# Redesigning a nanobody against transcription elongation factor 1 homolog

The target is transcription elongation factor 1 homolog from Microsporidia: MGRKKVRRAKIKKPRTILPLEKRFACPKCNQDSVVQCKVIKHQSKGYAICTVCQAQFRCEANNLTNPIDIYSEWIDECNK

The starting nanobody, numbered sequentially along its chain: EVQLVESGGGLVQAGGSLRLSCVASGIISPDSPMAWYRQPPGNERDWVATIFDELPFYADSVKGRFTVSRDNAKNTLYLQMNSLEPEDTATYYCWDFDRNIWGQGTLVTVSS

Structure prediction before any mutation:
Amino acid sequence: MGRKKVRRAKIKKPRTILPLEKRFACPKCNQDSVVQCKVIKHQSKGYAICTVCQAQFRCEANNLTNPIDIYSEWIDECNK
Amino acid sequence: EVQLVESGGGLVQAGGSLRLSCVASGIISPDSPMAWYRQPPGNERDWVATIFDELPFYADSVKGRFTVSRDNAKNTLYLQMNSLEPEDTATYYCWDFDRNIWGQGTLVTVSS
């Protein structure tokens, strides 16, 4: 999943929703922009959840882990 | 063995506020994500909010109006609902990830 490279354009627009969070496609139900990922740094954990089908993934994380890294690990686990 | 019990639902006017509570009958891990879902009358259950430790996640339809929080000392999950709209009418359910258990729900009715 190499989607992170498509966003190099600067975005200057009014904000109706101001998320810093990236949303991803769910590897289980295949719906777009329904997976949220977050890092719990002080517990060294990453978490992902699909807000539609409730599929979930939990993994190890560190201070350098970003949400996209958690999603990538989930995709790798699904492809085993 | 561990049960989740929601409370705080009721009838409220549009624009009003309610605070829901979800109390666990036993110990829930502080590391376990907990969530609120809602089921509007005649519809499927929708995700509302999740909290991982101190990190909240929200559905777009409630972001900015609802706040999820957790008091681990009391084994209680909260949902503060402000600026309620008739479309928020639903049965609200509490859910714990590690045990995969649901509460029985509490009804929220928002009148015009």

All structures and binding effects here are computed estimates that await experimental testing.

## Design 1: aspartate 31 to arginine, aspartate 98 to tryptophan

These binder aspartates, in CDR1 and CDR3, have no assignable contacts because the starting nanobody cannot be placed reliably on the target. Replacing them is predicted to be harmful. The placement stays uncertain, so contacts offer no explanation.

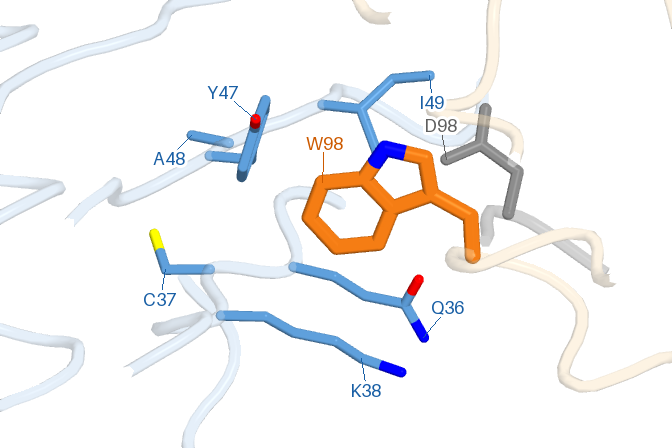
Aspartate 98 (gray) to tryptophan (orange) near target Lys38, Tyr47 and Ile49 (blue), with the old binder overlaid on the new pose. These views use one predicted model apiece and draw its polar contacts as dashes; some don't hold up in repeat predictions, and the text doesn't count them.

## Design 2: phenylalanine 52 to leucine

Binder Phe52, in CDR2, likewise has no defined partner. Leucine is predicted to make essentially no difference. No dependable binding geometry emerges, and the starting nanobody remains the running best.

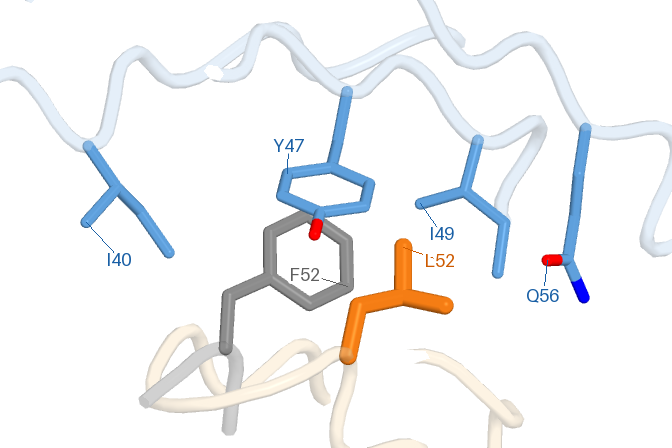
Phenylalanine 52 to leucine, near target Ile40, Tyr47 and Ile49.

## Design 3: phenylalanine 52 to tyrosine, phenylalanine 97 to arginine

Two binder phenylalanines without defined contacts, in CDR2 and CDR3, become more polar residues. This is predicted to stabilize the complex greatly, and both changes enter the running best.

Binder Tyr52 lies against target Lys45, Tyr47 and Arg58, while Arg97 meets target Gln56 but sits near the similarly charged Arg58. A ring with a polar tip may suit this aromatic and basic patch, though neither change can be credited alone.

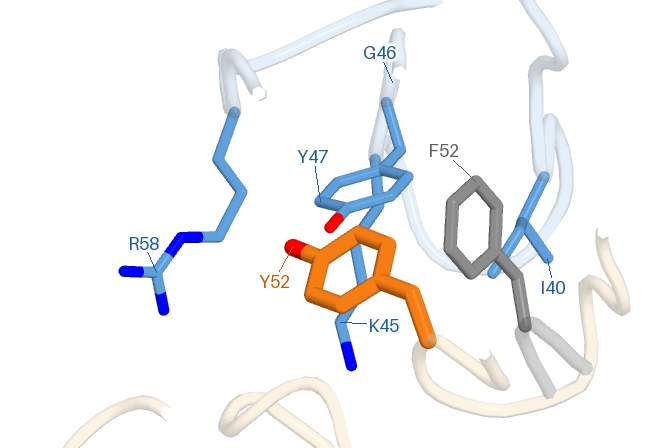
Phenylalanine 52 to tyrosine, beside target Lys45, Tyr47 and Arg58.

## Design 4: proline 33 to aspartate, phenylalanine 57 to alanine

Binder Pro33 (CDR1) touches target Tyr47 and Arg58, and binder Phe57 (CDR2) covers target Gln36, Lys38, Tyr47 and Ile49. Replacing both is predicted to be severely damaging. The nanobody no longer docks convincingly, perhaps because two nonpolar rings are gone.

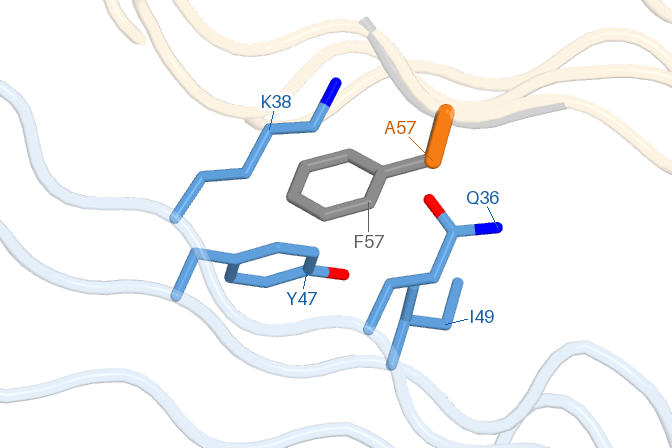
Phenylalanine 57 to alanine, overlaid on the earlier pose near target Tyr47 and Ile49.

## Design 5: tyrosine 52 to histidine, leucine 55 to proline

In CDR2, Tyr52 contacts target Lys45, Tyr47 and Arg58, while Leu55 rests along target Lys38, Val39 and Ile40. The pair of changes is predicted to be very harmful. No reliable placement remains; the smaller histidine may pack less well, and proline may distort the loop.

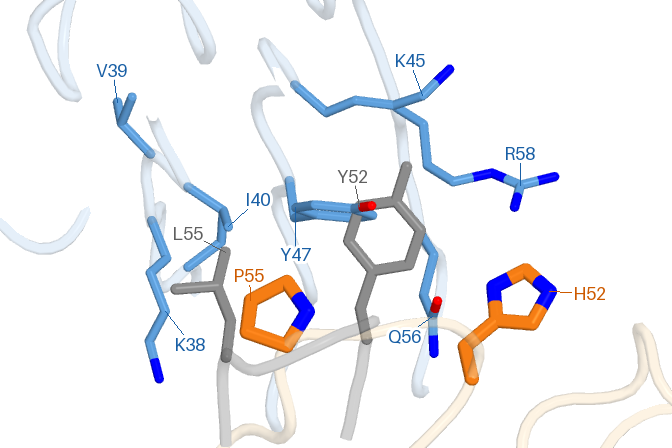
Leucine 55 to proline and tyrosine 52 to histidine, near target Ile40 and Tyr47.

## Design 6: serine 32 to tyrosine, tyrosine 52 to threonine

CDR1 gains a ring at Ser32, which grazes target Arg58, and CDR2 loses the ring facing target Lys45, Tyr47 and Arg58. The exchange is predicted to destabilize the complex sharply.

Binder Tyr32 still only grazes the target. Thr52 touches target Tyr47 and hydrogen-bonds to Arg58, but binder Asp31 loses its salt bridge to target Lys45. New hydrogen bonds elsewhere apparently cannot compensate.

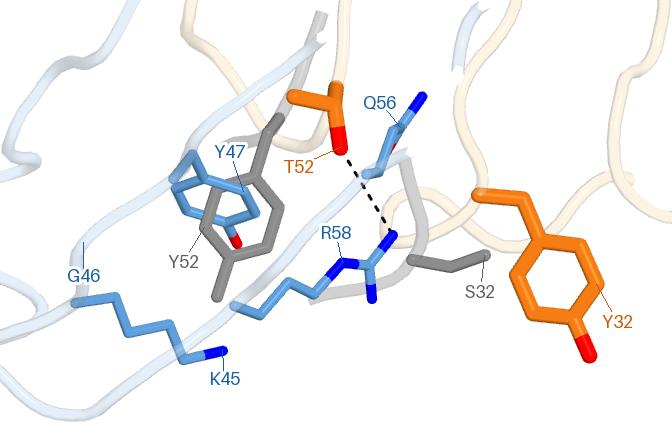
Tyrosine 52 to threonine and serine 32 to tyrosine, near target Tyr47 and Arg58.

## Design 7: aspartate 53 to valine

Asp53 in CDR2 touches target Ile40 and forms a salt bridge with target Lys45. Valine is predicted to be advantageous and joins the running best.

Val53 keeps the Ile40 contact without the bridge, and binder Pro33 leaves target Arg58. A nonpolar side chain probably suits the isoleucine better than a carboxylate, which is costly to withdraw from water.

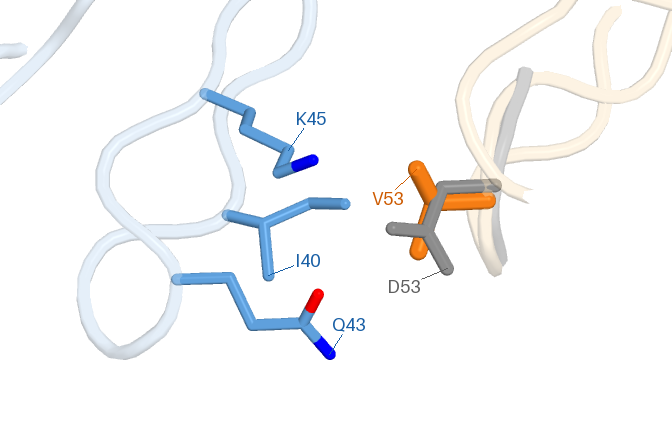
Aspartate 53 to valine, beside target Ile40, Gln43 and Lys45.

## Design 8: aspartate 31 to glutamate, phenylalanine 57 to glutamine

Binder Asp31 pairs with target Lys45 and makes a backbone hydrogen bond to Arg58; binder Phe57 spans target Gln36, Lys38, Tyr47 and Ile49. These changes are predicted to be highly damaging. Docking becomes uncertain, plausibly in part because glutamine cannot replace a broad aromatic face.

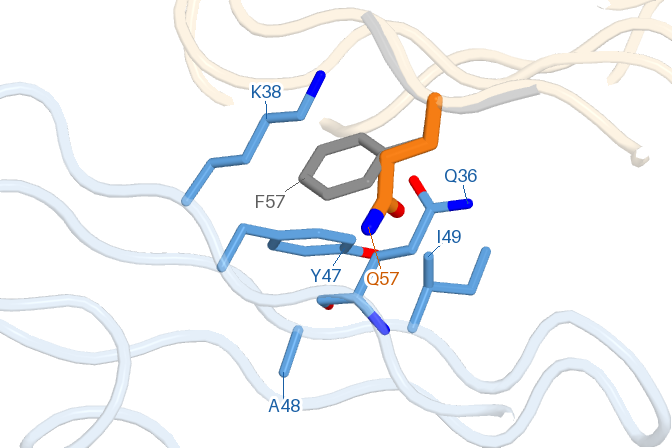
Phenylalanine 57 to glutamine, overlaid on the earlier pose near target Lys38 and Tyr47.

## Design 9: serine 32 to leucine, tyrosine 52 to glutamine

Binder Ser32 brushes target Arg58, while Tyr52 leans on that arginine and target Lys45 and Tyr47. Their replacement is predicted to destabilize the complex greatly. The binder has no settled position, possibly for want of the tyrosine ring.

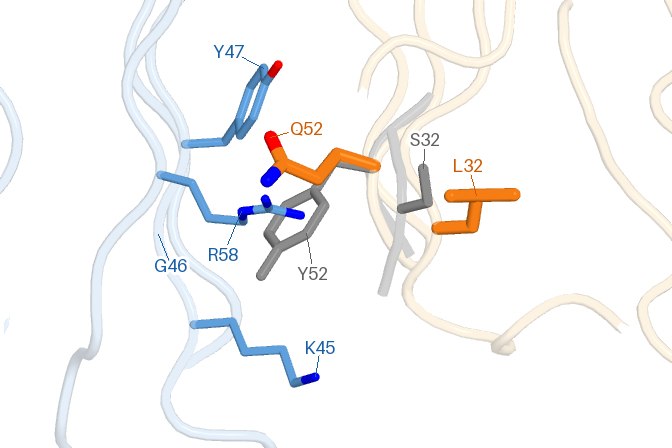
Tyrosine 52 to glutamine and serine 32 to leucine, overlaid on the earlier pose near target Tyr47 and Arg58.

## Design 10: leucine 55 to glutamate, phenylalanine 57 to glycine

Together, binder Leu55 and Phe57 cover target strand residues including Lys38, Ile40, Tyr47 and Ile49. Substituting both is predicted to be very harmful. No trustworthy arrangement survives, which suggests that this hydrophobic cover helps anchor CDR2.

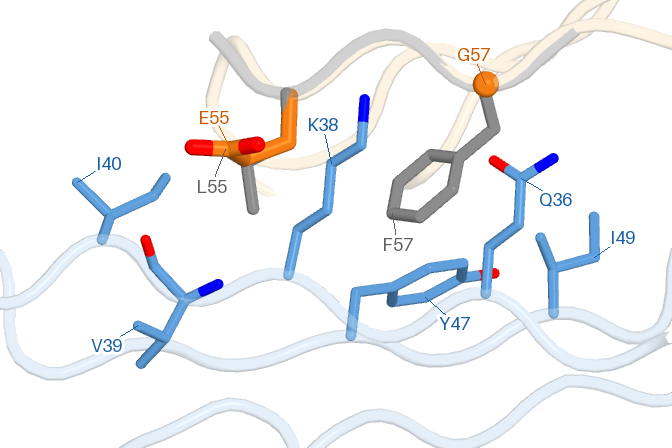
Phenylalanine 57 to glycine and leucine 55 to glutamate, overlaid on the earlier pose near target Lys38, Ile40 and Tyr47.

## Design 11: threonine 50 to alanine

Thr50 in CDR2 makes only glancing contact with target Tyr47 and Ile49. Trimming it to alanine is predicted to be severely damaging. The nanobody loses its defined placement, a result such light contacts do not explain.

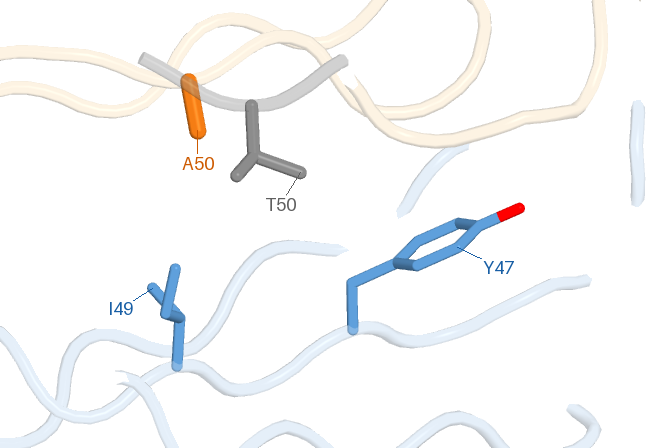
Threonine 50 to alanine, near target Tyr47 and Ile49.

## Design 12: proline 56 to isoleucine, aspartate 98 to arginine

Pro56 in CDR2 makes a backbone hydrogen bond to target Lys38, and Asp98 in CDR3 forms a salt bridge with target Arg58. The changes are predicted to destabilize the complex strongly. Docking is unreliable; isoleucine may loosen the loop, and the reversed charge may repel Arg58.

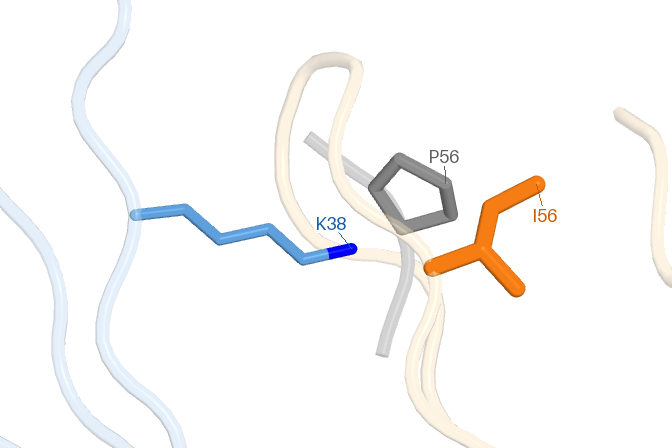
Proline 56 to isoleucine, beside target Lys38.

## Design 13: tyrosine 52 to isoleucine, aspartate 98 to tyrosine

Binder Tyr52 and Asp98 both engage target Arg58, by packing and charge respectively. Changing them together is predicted to be very harmful.

Ile52 reaches only target Tyr47, Tyr98 finds no lasting partner, and binder Asp31 loses its salt bridge and hydrogen bond. A poorer hold on the target's basic residues is the likely cost.

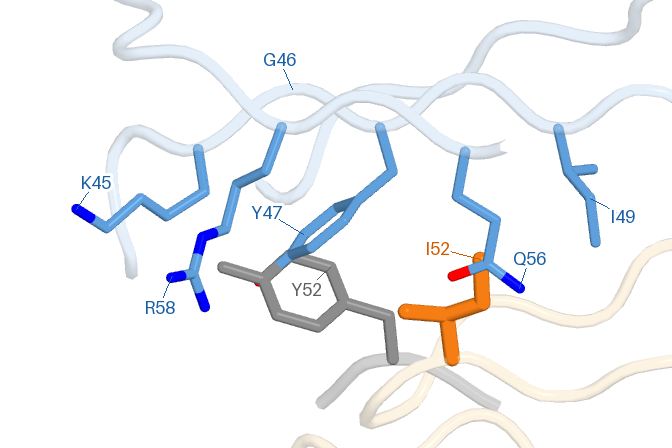
Tyrosine 52 to isoleucine, near target Lys45, Tyr47 and Arg58.

## Design 14: leucine 55 to aspartate

Binder Leu55, lying along target Lys38, Val39 and Ile40, becomes a short acid. This single change is predicted to be highly damaging.

Asp55 retains Ile40 and hydrogen-bonds to the backbone of target Lys41, but leaves Lys38 and Val39. Binder Asp31 also loses its salt bridge. Position 55 appears to need nonpolar bulk, despite the nearby lysines.

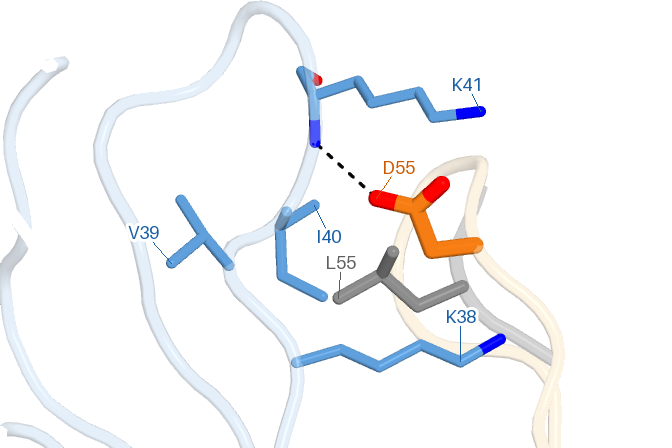
Leucine 55 to aspartate, beside target Lys38, Ile40 and Lys41.

## Design 15: valine 53 to serine, leucine 55 to arginine

Binder Val53 and Leu55 share target Ile40 as a partner. Making both polar is predicted to destabilize the complex severely. No clear binding geometry remains, consistent with Ile40 preferring hydrophobic neighbors.

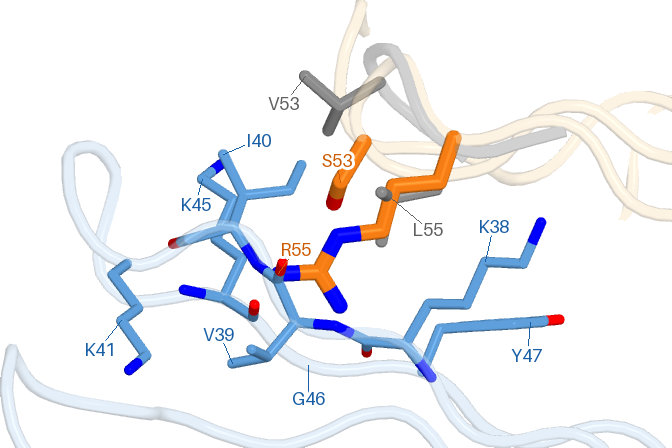
Leucine 55 to arginine and valine 53 to serine, overlaid on the earlier pose near target Lys38 and Ile40.

## Design 16: aspartate 31 to glutamate, glutamate 54 to lysine

Binder Asp31 links to target Lys45 and Arg58, while Glu54 in CDR2 touches target Ile40. The combination is predicted to be very harmful.

Glu31 keeps the backbone hydrogen bond to Arg58 but loses the Lys45 salt bridge, and Lys54 makes no persistent contact. Added positive charge may also be unwelcome on this basic surface.

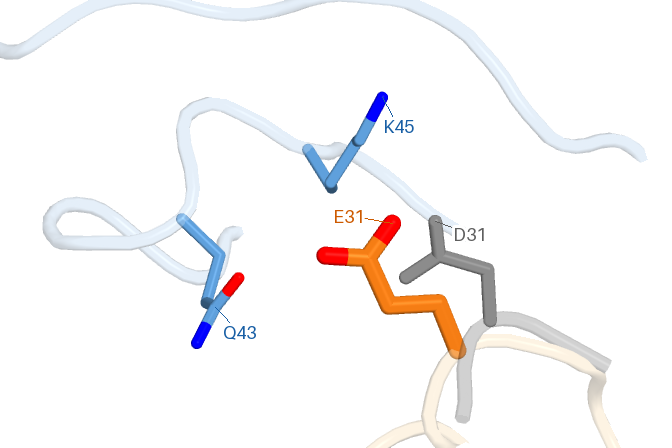
Aspartate 31 to glutamate, near target Gln43 and Lys45.

## Design 17: aspartate 31 to tryptophan, leucine 55 to isoleucine

A large ring replaces the binder acid paired with target Lys45, and an isomer replaces the leucine on target Lys38, Val39 and Ile40. This design is predicted to be harmful.

The binder shifts, setting Trp31 against target Arg58 and Ile55 against target Lys38, Ile40 and Tyr47. The lost salt bridge may matter, as may framework Trp47 leaving target Ile49 and Gln54.

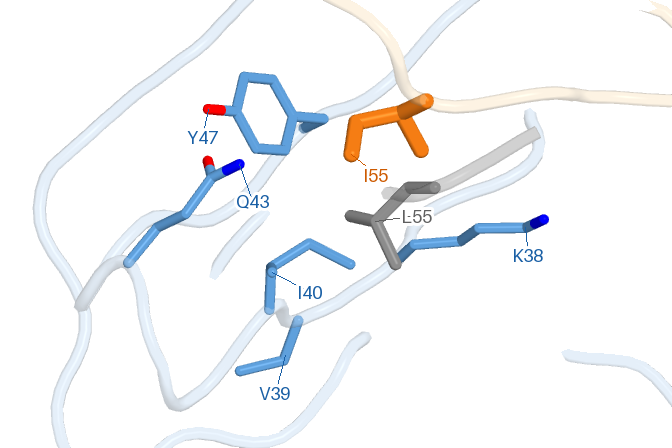
Leucine 55 to isoleucine, beside target Lys38, Ile40 and Tyr47.

## Design 18: leucine 55 to methionine, arginine 97 to lysine

Binder Leu55 contacts target Lys38, Val39 and Ile40, while Arg97 touches target Gln56 close to the positive Arg58. The changes are predicted to be highly advantageous, and both join the running best.

The binder repositions. Met55 meets target Lys38, Ile40 and Tyr47, and Lys97 rests on target Gln54 and hydrogen-bonds to Gln56. Binder Asp31 switches its salt bridge to target Arg58. Methionine's flexibility and reduced charge repulsion could both contribute, but their effects cannot be separated.

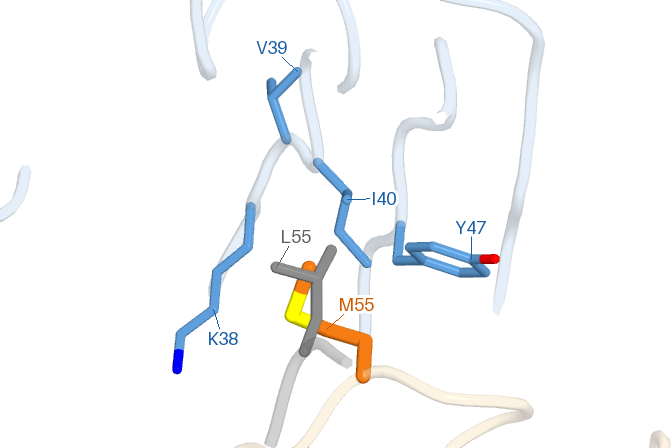
Leucine 55 to methionine, beside target Lys38, Ile40 and Tyr47.

## Design 19: aspartate 31 to glutamate, tyrosine 52 to leucine

Binder Asp31 now pairs with target Arg58, and Tyr52 lies across target Tyr47, Gln56, Phe57 and Arg58. Replacing them is predicted to be severely damaging.

Glu31 preserves the salt bridge, but Leu52 misses target Phe57, binder Pro33 leaves target Ile49, and binder Lys97 loses its hydrogen bond. A looser overall fit seems likely.

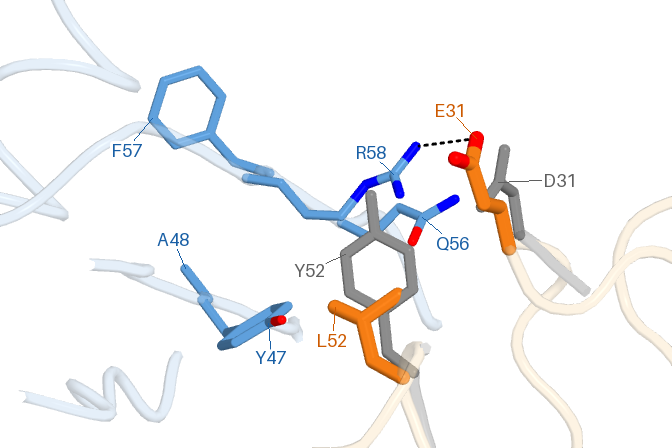
Tyrosine 52 to leucine and aspartate 31 to glutamate, near target Tyr47, Phe57 and Arg58.

## What this target wants from a binder

The overall best is design 18, which carries Tyr52, Val53, Met55 and Lys97, a set predicted to stabilize the complex greatly relative to the start.

Its sequence is: EVQLVESGGGLVQAGGSLRLSCVASGIISPDSPMAWYRQPPGNERDWVATIYVEMPFYADSVKGRFTVSRDNAKNTLYLQMNSLEPEDTATYYCWDKDRNIWGQGTLVTVSS

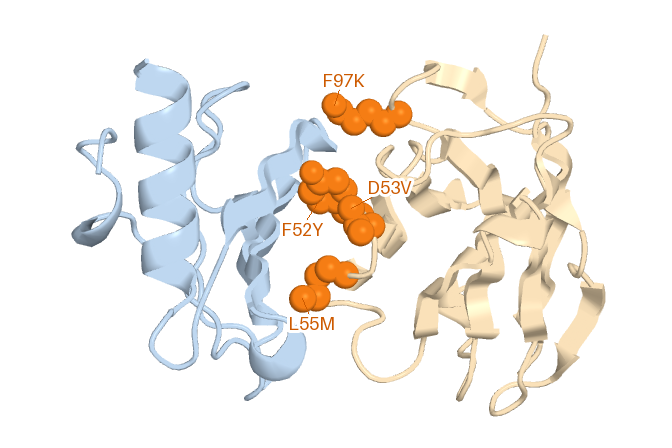
The whole complex, with the target pale blue, the binder pale orange and the changed side chains as orange spheres.

The predictions favor an interface carried by CDR2 lying over the target's strands around Lys38, Ile40, Tyr47 and Ile49. In the binder, this means nonpolar side chains at 53 and 55, threonine at 50, and probably tyrosine at 52, proline at 56 and phenylalanine at 57, although the evidence for those three comes from paired changes.

Around this core, the favored design matches polar partners: binder Asp31 with target Arg58, binder Lys97 with target Gln56, and framework Asp60 and Lys63 with target Arg23 and Glu21, respectively.

The predictions argue against charge at binder position 55, smaller side chains at 50 and 57, and giving up Tyr52. More tentatively, they disfavor replacing the binder's acids at 31, 54 and 98, especially with positive residues.